Side-chain variants of a nanobody against a RelE/ParE family toxin

The target is a type II toxin-antitoxin system RelE/ParE family toxin from Collinsella.

Target sequence: MRSVVYADNFADNVAAIYSHRVLSLLDRRLAAIESHPFIGNPNVRPSLTERFGPTLRTFPVPPYTIVYRYDDERDRLEFLSLPYDHSVW

Starting nanobody, numbered sequentially along its chain: QWQLVESGGGLVQAGGSLRLSCTASGFTFSDKKFGWYRQTAGNEREWVAFIFSIGLTIYADSVKGRFTISRDNAKNTVYLQMNSLKPEDTAVYYCATDDEQESLVSDVYDYWGQGTPVTVSS

Structure prediction before any mutation:
Amino acid sequence: MRSVVYADNFADNVAAIYSHRVLSLLDRRLAAIESHPFIGNPNVRPSLTERFGPTLRTFPVPPYTIVYRYDDERDRLEFLSLPYDHSVW
Amino acid sequence: QWQLVESGGGLVQAGGSLRLSCTASGFTFSDKKFGWYRQTAGNEREWVAFIFSIGLTIYADSVKGRFTISRDNAKNTVYLQMNSLKPEDTAVYYCATDDEQESLVSDVYDYWGQGTPVTVSS
Repeated sequence: MRSVVYADNFADNVAAIYSHRVLSLLDRRLAAIESHPFIGNPNVRPSLTERFGPTLRTFPVPPYTIVYRYDDERDRLEFLSLPYDHSVW
Repeated sequence: QWQLVESGGGLVQAGGSLRLSCTASGFTFSDKKFGWYRQTAGNEREWVAFIFSIGLTIYADSVKGRFTISRDNAKNTVYLQMNSLKPEDTAVYYCATDDEQESLVSDVYDYWGQGTPVTVSS
């Protein structure tokens, strides 16, 4: 049974989004990742690996990017960060 | 055909609690995201809390730690548990959702309830 965890930083990032369109797209991308955890890009920048550890994946929700991890042994999905594209990274 | 009906509002003393309900009918509930908003006379509606279809919850800074949004998909109902109420929480509370097909191209909610008034006395 899949468990889903949201880091406090992730929730804070989401709360700063003003656009209903972006929030709706985010909702759909979160649901897609929950259903298919391996759909995100596993080739992530070293700065993300340094900050959040290994086995990360990313998935775009322009102008943001979802950063998450899936632990297949525990069937656990962790949403870690939602950076604004290229403004911080 | 889509209907949202809020209930549970009322008069409560500061420090008290209320639980608001928003019951949806007419469409599939479980794949929708929902928001709670509030409005005082002469002001724009203020966002309070939001719950995603996957269960992620987010809150306005003014209510974090005091309010909890939740959903019961079996009852087609969204809740707002309001604790440690303050006079500043006095408002008419609304729930809102979007049409699934329209939400990707629109920055406005499609469906709103008629609201439930909450008064917090000092």

All structures and binding outcomes here are computed predictions, untested by experiment.

1. What does V108->Y do in the binder's CDR3, where the valine only grazes target H20? Result: The variant ties with the starting design in silico, so the start remains the incumbent, the best design so far. The tyrosine finds no lasting partner, and binder L104 loses contact with target L25, apparently at little cost.

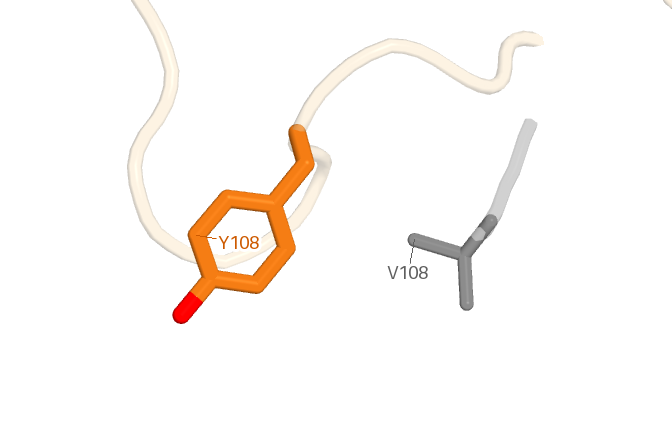
V108->Y with the old binder overlaid on the new pose and no target residue near enough to draw; close-ups show old side chains gray, new ones orange and target residues blue. Only one of the repeated predictions is pictured each time, with dashes for its possible hydrogen bonds; the text goes by what most predictions agree on, which may be fewer bonds.

2. What if K33->S in CDR1 accompanies L56->M in CDR2? The lysine lies against target L23, S24 and D27 and hydrogen-bonds to S24, while the leucine touches target Y6, F10 and V14. Result: By the model, this variant is far less likely to bind. It has no reliable pose. Shortening the lysine may sacrifice its contacts, but either change could be responsible.

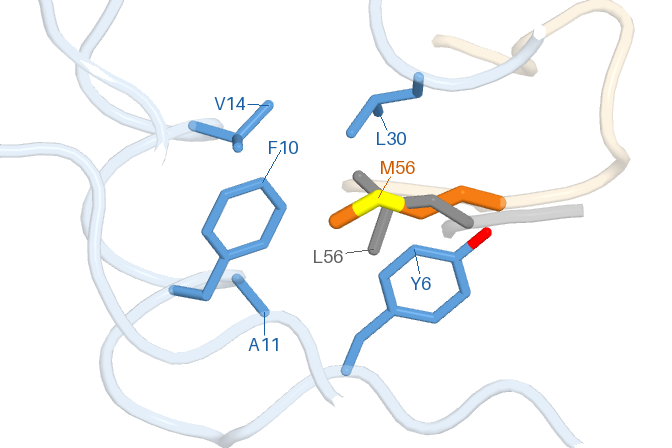
L56->M beside target Y6, F10, A11, V14 and L30.

3. How does D110->I fare, replacing a CDR3 aspartate that has no stable target contact? Result: It outperforms the incumbent in silico and is carried forward. The isoleucine rests against target H20, suggesting that a nonpolar side chain suits this ring better than a carboxylate. That seems to outweigh binder L104 leaving target L25 and binder D107 losing its hydrogen bond to the target's R21 backbone.

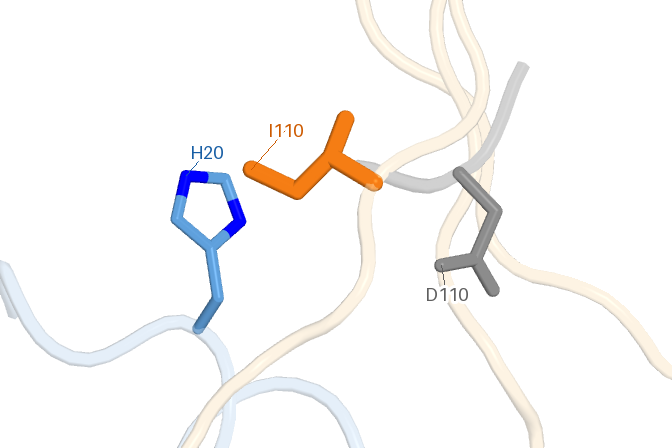
D110->I beside target H20.

4. What follows from F52->H and S53->F in CDR2? The phenylalanine touches target V14, L26 and D27, and the serine hydrogen-bonds to D27 through both backbone and side chain. Result: The pair underperforms heavily in silico, with no dependable placement. A more polar ring at 52 and a missing hydroxyl at 53 are both plausible causes.

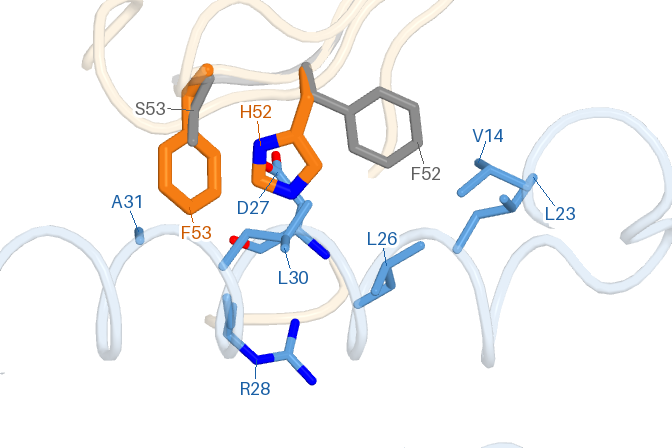
F52->H and S53->F overlaid on the earlier pose, near target V14, L26, D27 and L30.

5. Do K32->N in CDR1 and G55->A in CDR2 matter? The lysine only brushes target D27, and the glycine has no persistent contact. Result: The variant is more likely to bind, by the model, and both changes are kept. The asparagine still only brushes D27 and the alanine gains no partner, so these contacts do not explain the improvement.

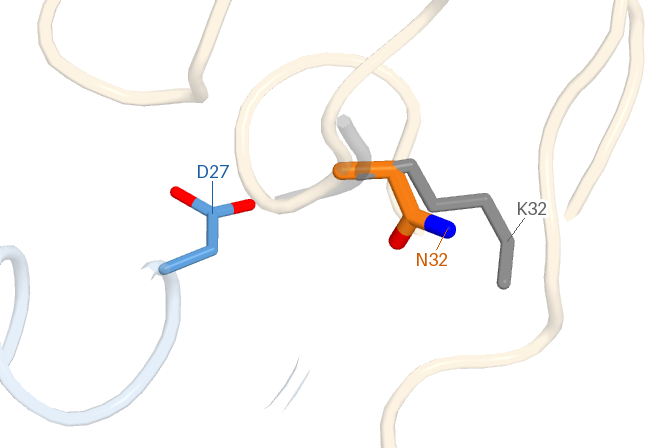
K32->N beside target D27.

6. What happens with D98->Y, at a CDR3 aspartate that hydrogen-bonds to target S24? Result: In silico, it underperforms the incumbent by a wide margin. The tyrosine lies against target H20 instead, while binder I54 loses its backbone hydrogen bond to target Y6 and its contact with target E34. Besides giving up the S24 bond, the bulky ring may shift the whole binder.

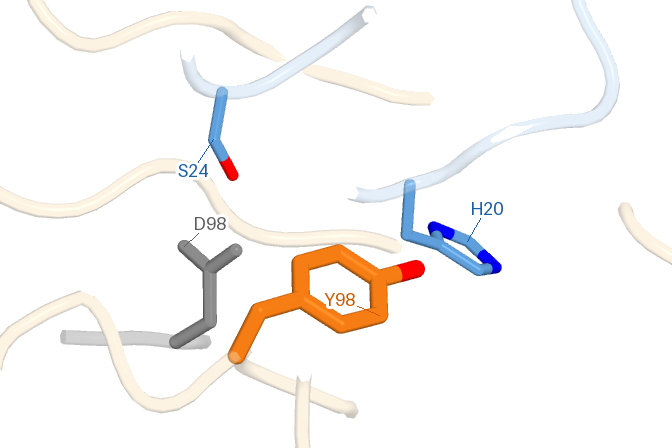
D98->Y with target H20 and S24.

7. How do S53->N and V108->Y perform together? The serine hydrogen-bonds to target D27, and the valine now sits against target H20 and R21. Result: Binding is far less likely, by the model. The asparagine keeps only the backbone bond, the tyrosine touches only H20, and binder K33 loses its backbone bond to D27. Disrupted bonding around D27 is a likely cause, though V108->Y, neutral in variant 1, now has a contact to lose.

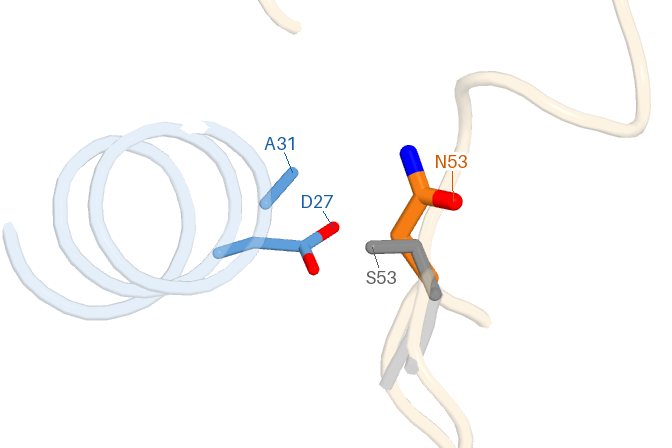
S53->N with target D27 and A31.

8. What does I54->F do in CDR2? The isoleucine nestles among target Y6, L30, A31 and E34, with a backbone hydrogen bond to Y6. Result: The variant greatly underperforms in silico and cannot be placed with confidence. A rigid ring is probably too large for this space.

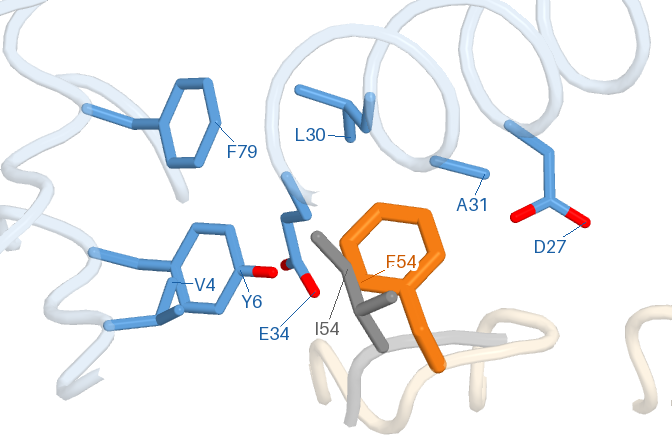
I54->F among target Y6, L30, A31, E34 and F79.

9. What about I58->L, where the CDR2 isoleucine covers target A11, V14 and A15? Result: The model rates it much less likely to bind and gives no trustworthy pose. The two side chains share size and nonpolar character, so the fit against this helix presumably depends on where the chain branches.

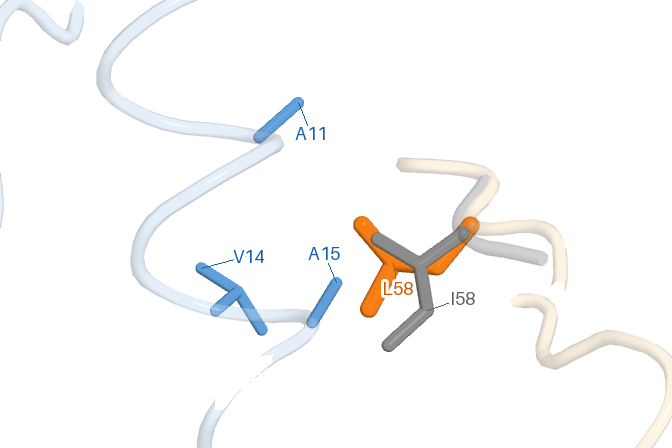
I58->L beside target A11, V14 and A15.

10. What comes of I58->R with S106->N? The isoleucine meets the same helical patch, while the CDR3 serine has no steady partner. Result: This pair underperforms sharply in silico, and its pose is uncertain. A long, charged arginine seems ill suited to small nonpolar neighbors, although its effect is not isolated.

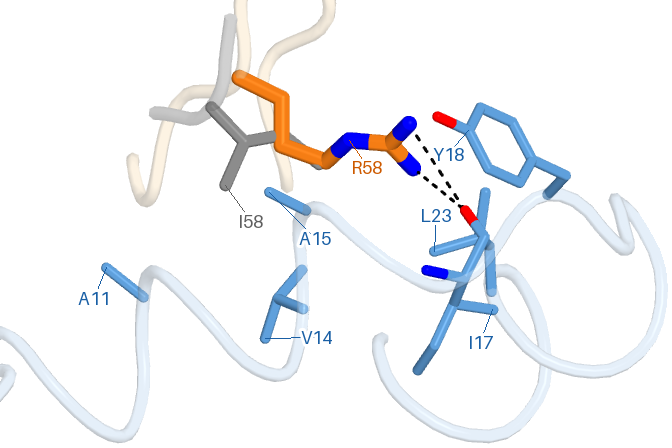
I58->R near target A11, V14, A15, I17, Y18 and L23.

11. How does the binder respond to S53->K and A55->V? The serine hydrogen-bonds to target D27, and the alanine makes no lasting contact. Result: It becomes far less likely to bind, by the model, and no reliable pose emerges. Lysine could in principle pair with aspartate, but it may not fit where serine does; the valine could also strain the loop.

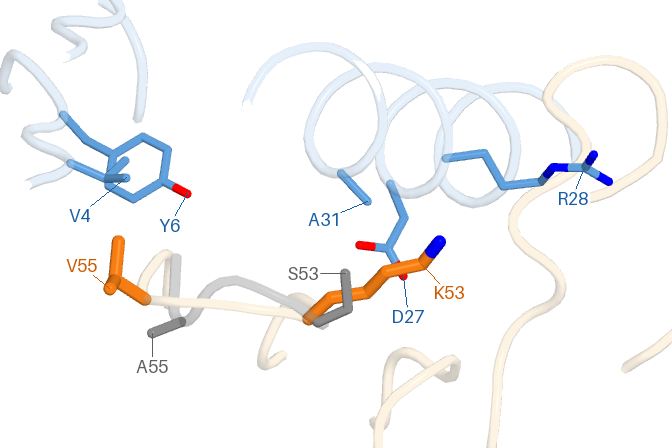
S53->K and A55->V overlaid on the earlier pose, near target V4, Y6, D27, R28 and A31.

12. What if CDR2 takes F50->L and L56->F? The phenylalanine touches target L23, and the leucine currently touches target Y6 and V14. Result: The variant outperforms the incumbent by a wide margin in silico, and both changes are carried forward. Binder L50 still meets L23, while F56 spans target Y6, F10, A11 and V14. Binder I54 loses its backbone bond to Y6. Fuller coverage of this aromatic, nonpolar patch may explain the gain, but neither change is tested alone.

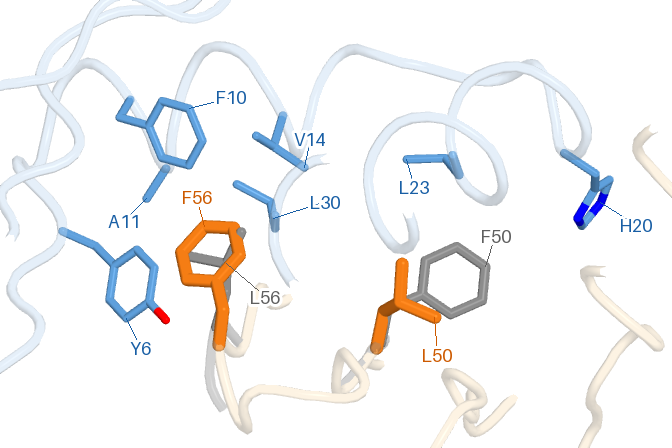
F50->L and L56->F with target Y6, F10, A11, V14 and L23.

13. What is the effect of K33->A? The lysine runs along target L23, S24 and D27, hydrogen-bonding to S24 and, through its backbone, to D27. Result: By the model, binding is much less likely. Alanine retains the D27 contacts but loses L23 and S24. Binder E100 also stops packing against target S24 and D27, and binder L104 against target L25. The long lysine therefore appears both to grip the helix and to help position CDR3.

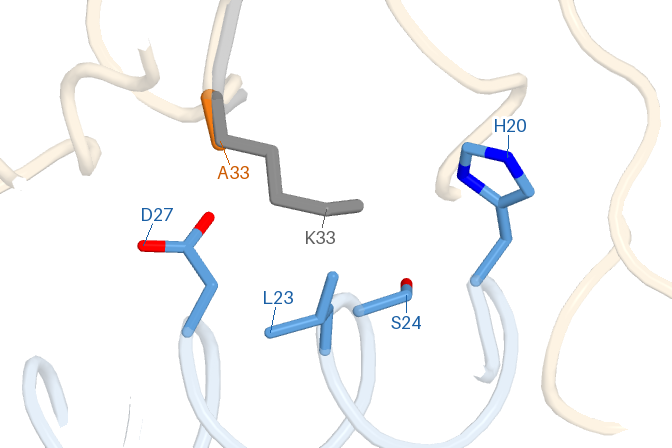
K33->A with target H20, L23, S24 and D27.

14. How do F52->H and S106->K fare? The phenylalanine contacts target V14, L26, D27 and L30, and the serine now makes a backbone hydrogen bond to target R21. Result: They underperform severely in silico, leaving the pose unresolved. Histidine may be too polar here, as suspected in variant 4, and the lysine may be repelled by R21.

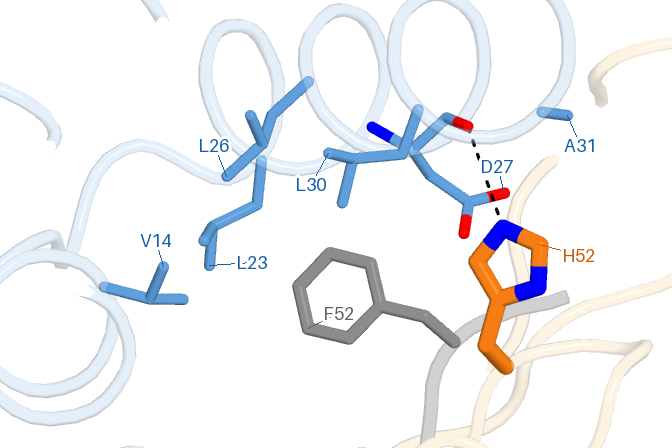
F52->H among target V14, L23, L26, D27, L30 and A31.

15. What does F52->W do alone, at the same site against target V14, L26, D27 and L30? Result: The variant is far less likely to bind, by the model, and lacks a convincing pose. Tryptophan is also aromatic, so its greater size or its polar NH is the probable obstacle.

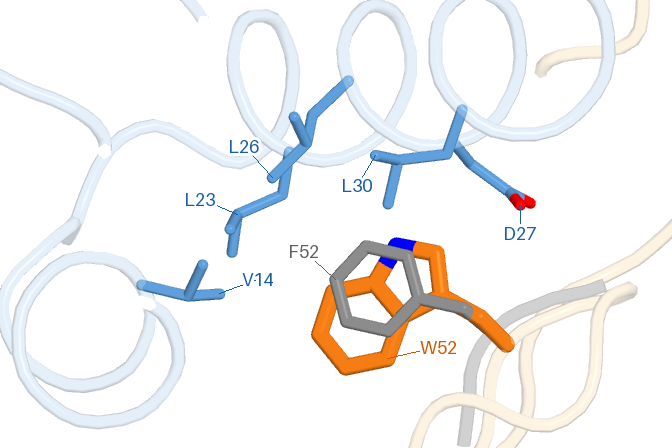
F52->W among target V14, L23, L26, D27 and L30.

16. What happens when F56->R joins I58->L? The phenylalanine covers target Y6, F10, A11 and V14, and the isoleucine covers A11, V14 and A15. Result: The combination greatly underperforms in silico, with no secure placement. I58->L was damaging alone in variant 9, so any added cost of putting arginine on a nonpolar patch cannot be separated out.

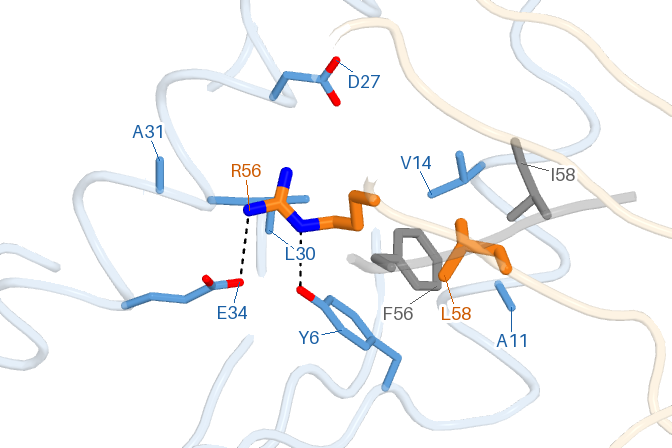
F56->R and I58->L near target Y6, A11, V14 and L30.

17. How does I54->Y compare with the isoleucine, which touches target Y6, L30, A31 and E34? Result: The model makes it much less likely to bind. Tyrosine keeps only A31 and E34. Binder K33 loses its packing and backbone bond with target D27, while binder S103 gains a hydrogen bond to target S24. As with phenylalanine in variant 8, the ring seems too bulky to sit where isoleucine does.

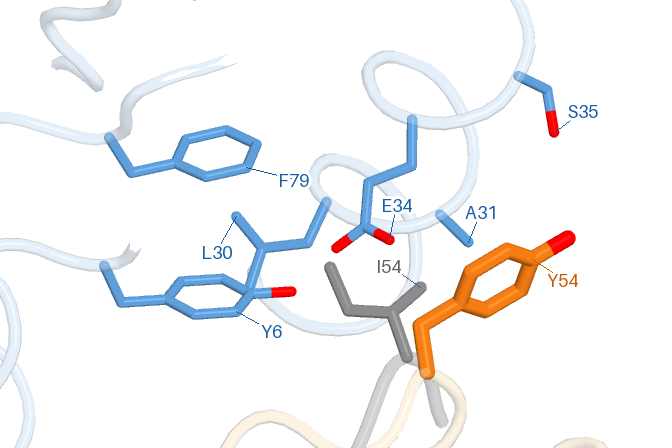
I54->Y among target Y6, L30, A31, E34, S35 and F79.

The best design overall is variant 12, carrying K32->N, F50->L, G55->A, L56->F and D110->I. It far outperforms the start in silico, and its interface is predicted with confidence.

Final sequence: QWQLVESGGGLVQAGGSLRLSCTASGFTFSDNKFGWYRQTAGNEREWVALIFSIAFTIYADSVKGRFTISRDNAKNTVYLQMNSLKPEDTAVYYCATDDEQESLVSDVYIYWGQGTPVTVSS

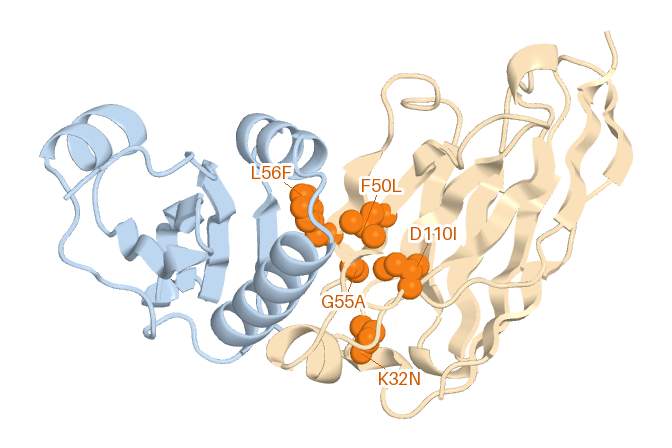
The final complex, with the target pale blue, the binder pale orange and side chains that differ from the start as orange spheres.

The predictions favor a closely fitted, nonpolar CDR2 against this target's helices: F52 on target V14, L26 and L30, I54 on target Y6, L30 and A31, and I58 on target A11, V14 and A15. They also favor binder L50 and F56 as a pair, with the ring covering target Y6 and F10, and binder N32 with A55, for reasons the contacts leave unclear.

Around that core, the preferred binder has the long K33 and the acidic D98 hydrogen-bonding to target S24, the small S53 bonding to target D27, and the nonpolar I110 against target H20. The model argues against larger rings at binder position 52, aromatics at 54, tyrosine at 98, a short side chain at 33 and even altered branching at 58. Histidine at 52, larger residues at 53 and arginine at 56 or 58 also look unfavorable, though that evidence comes only from paired changes.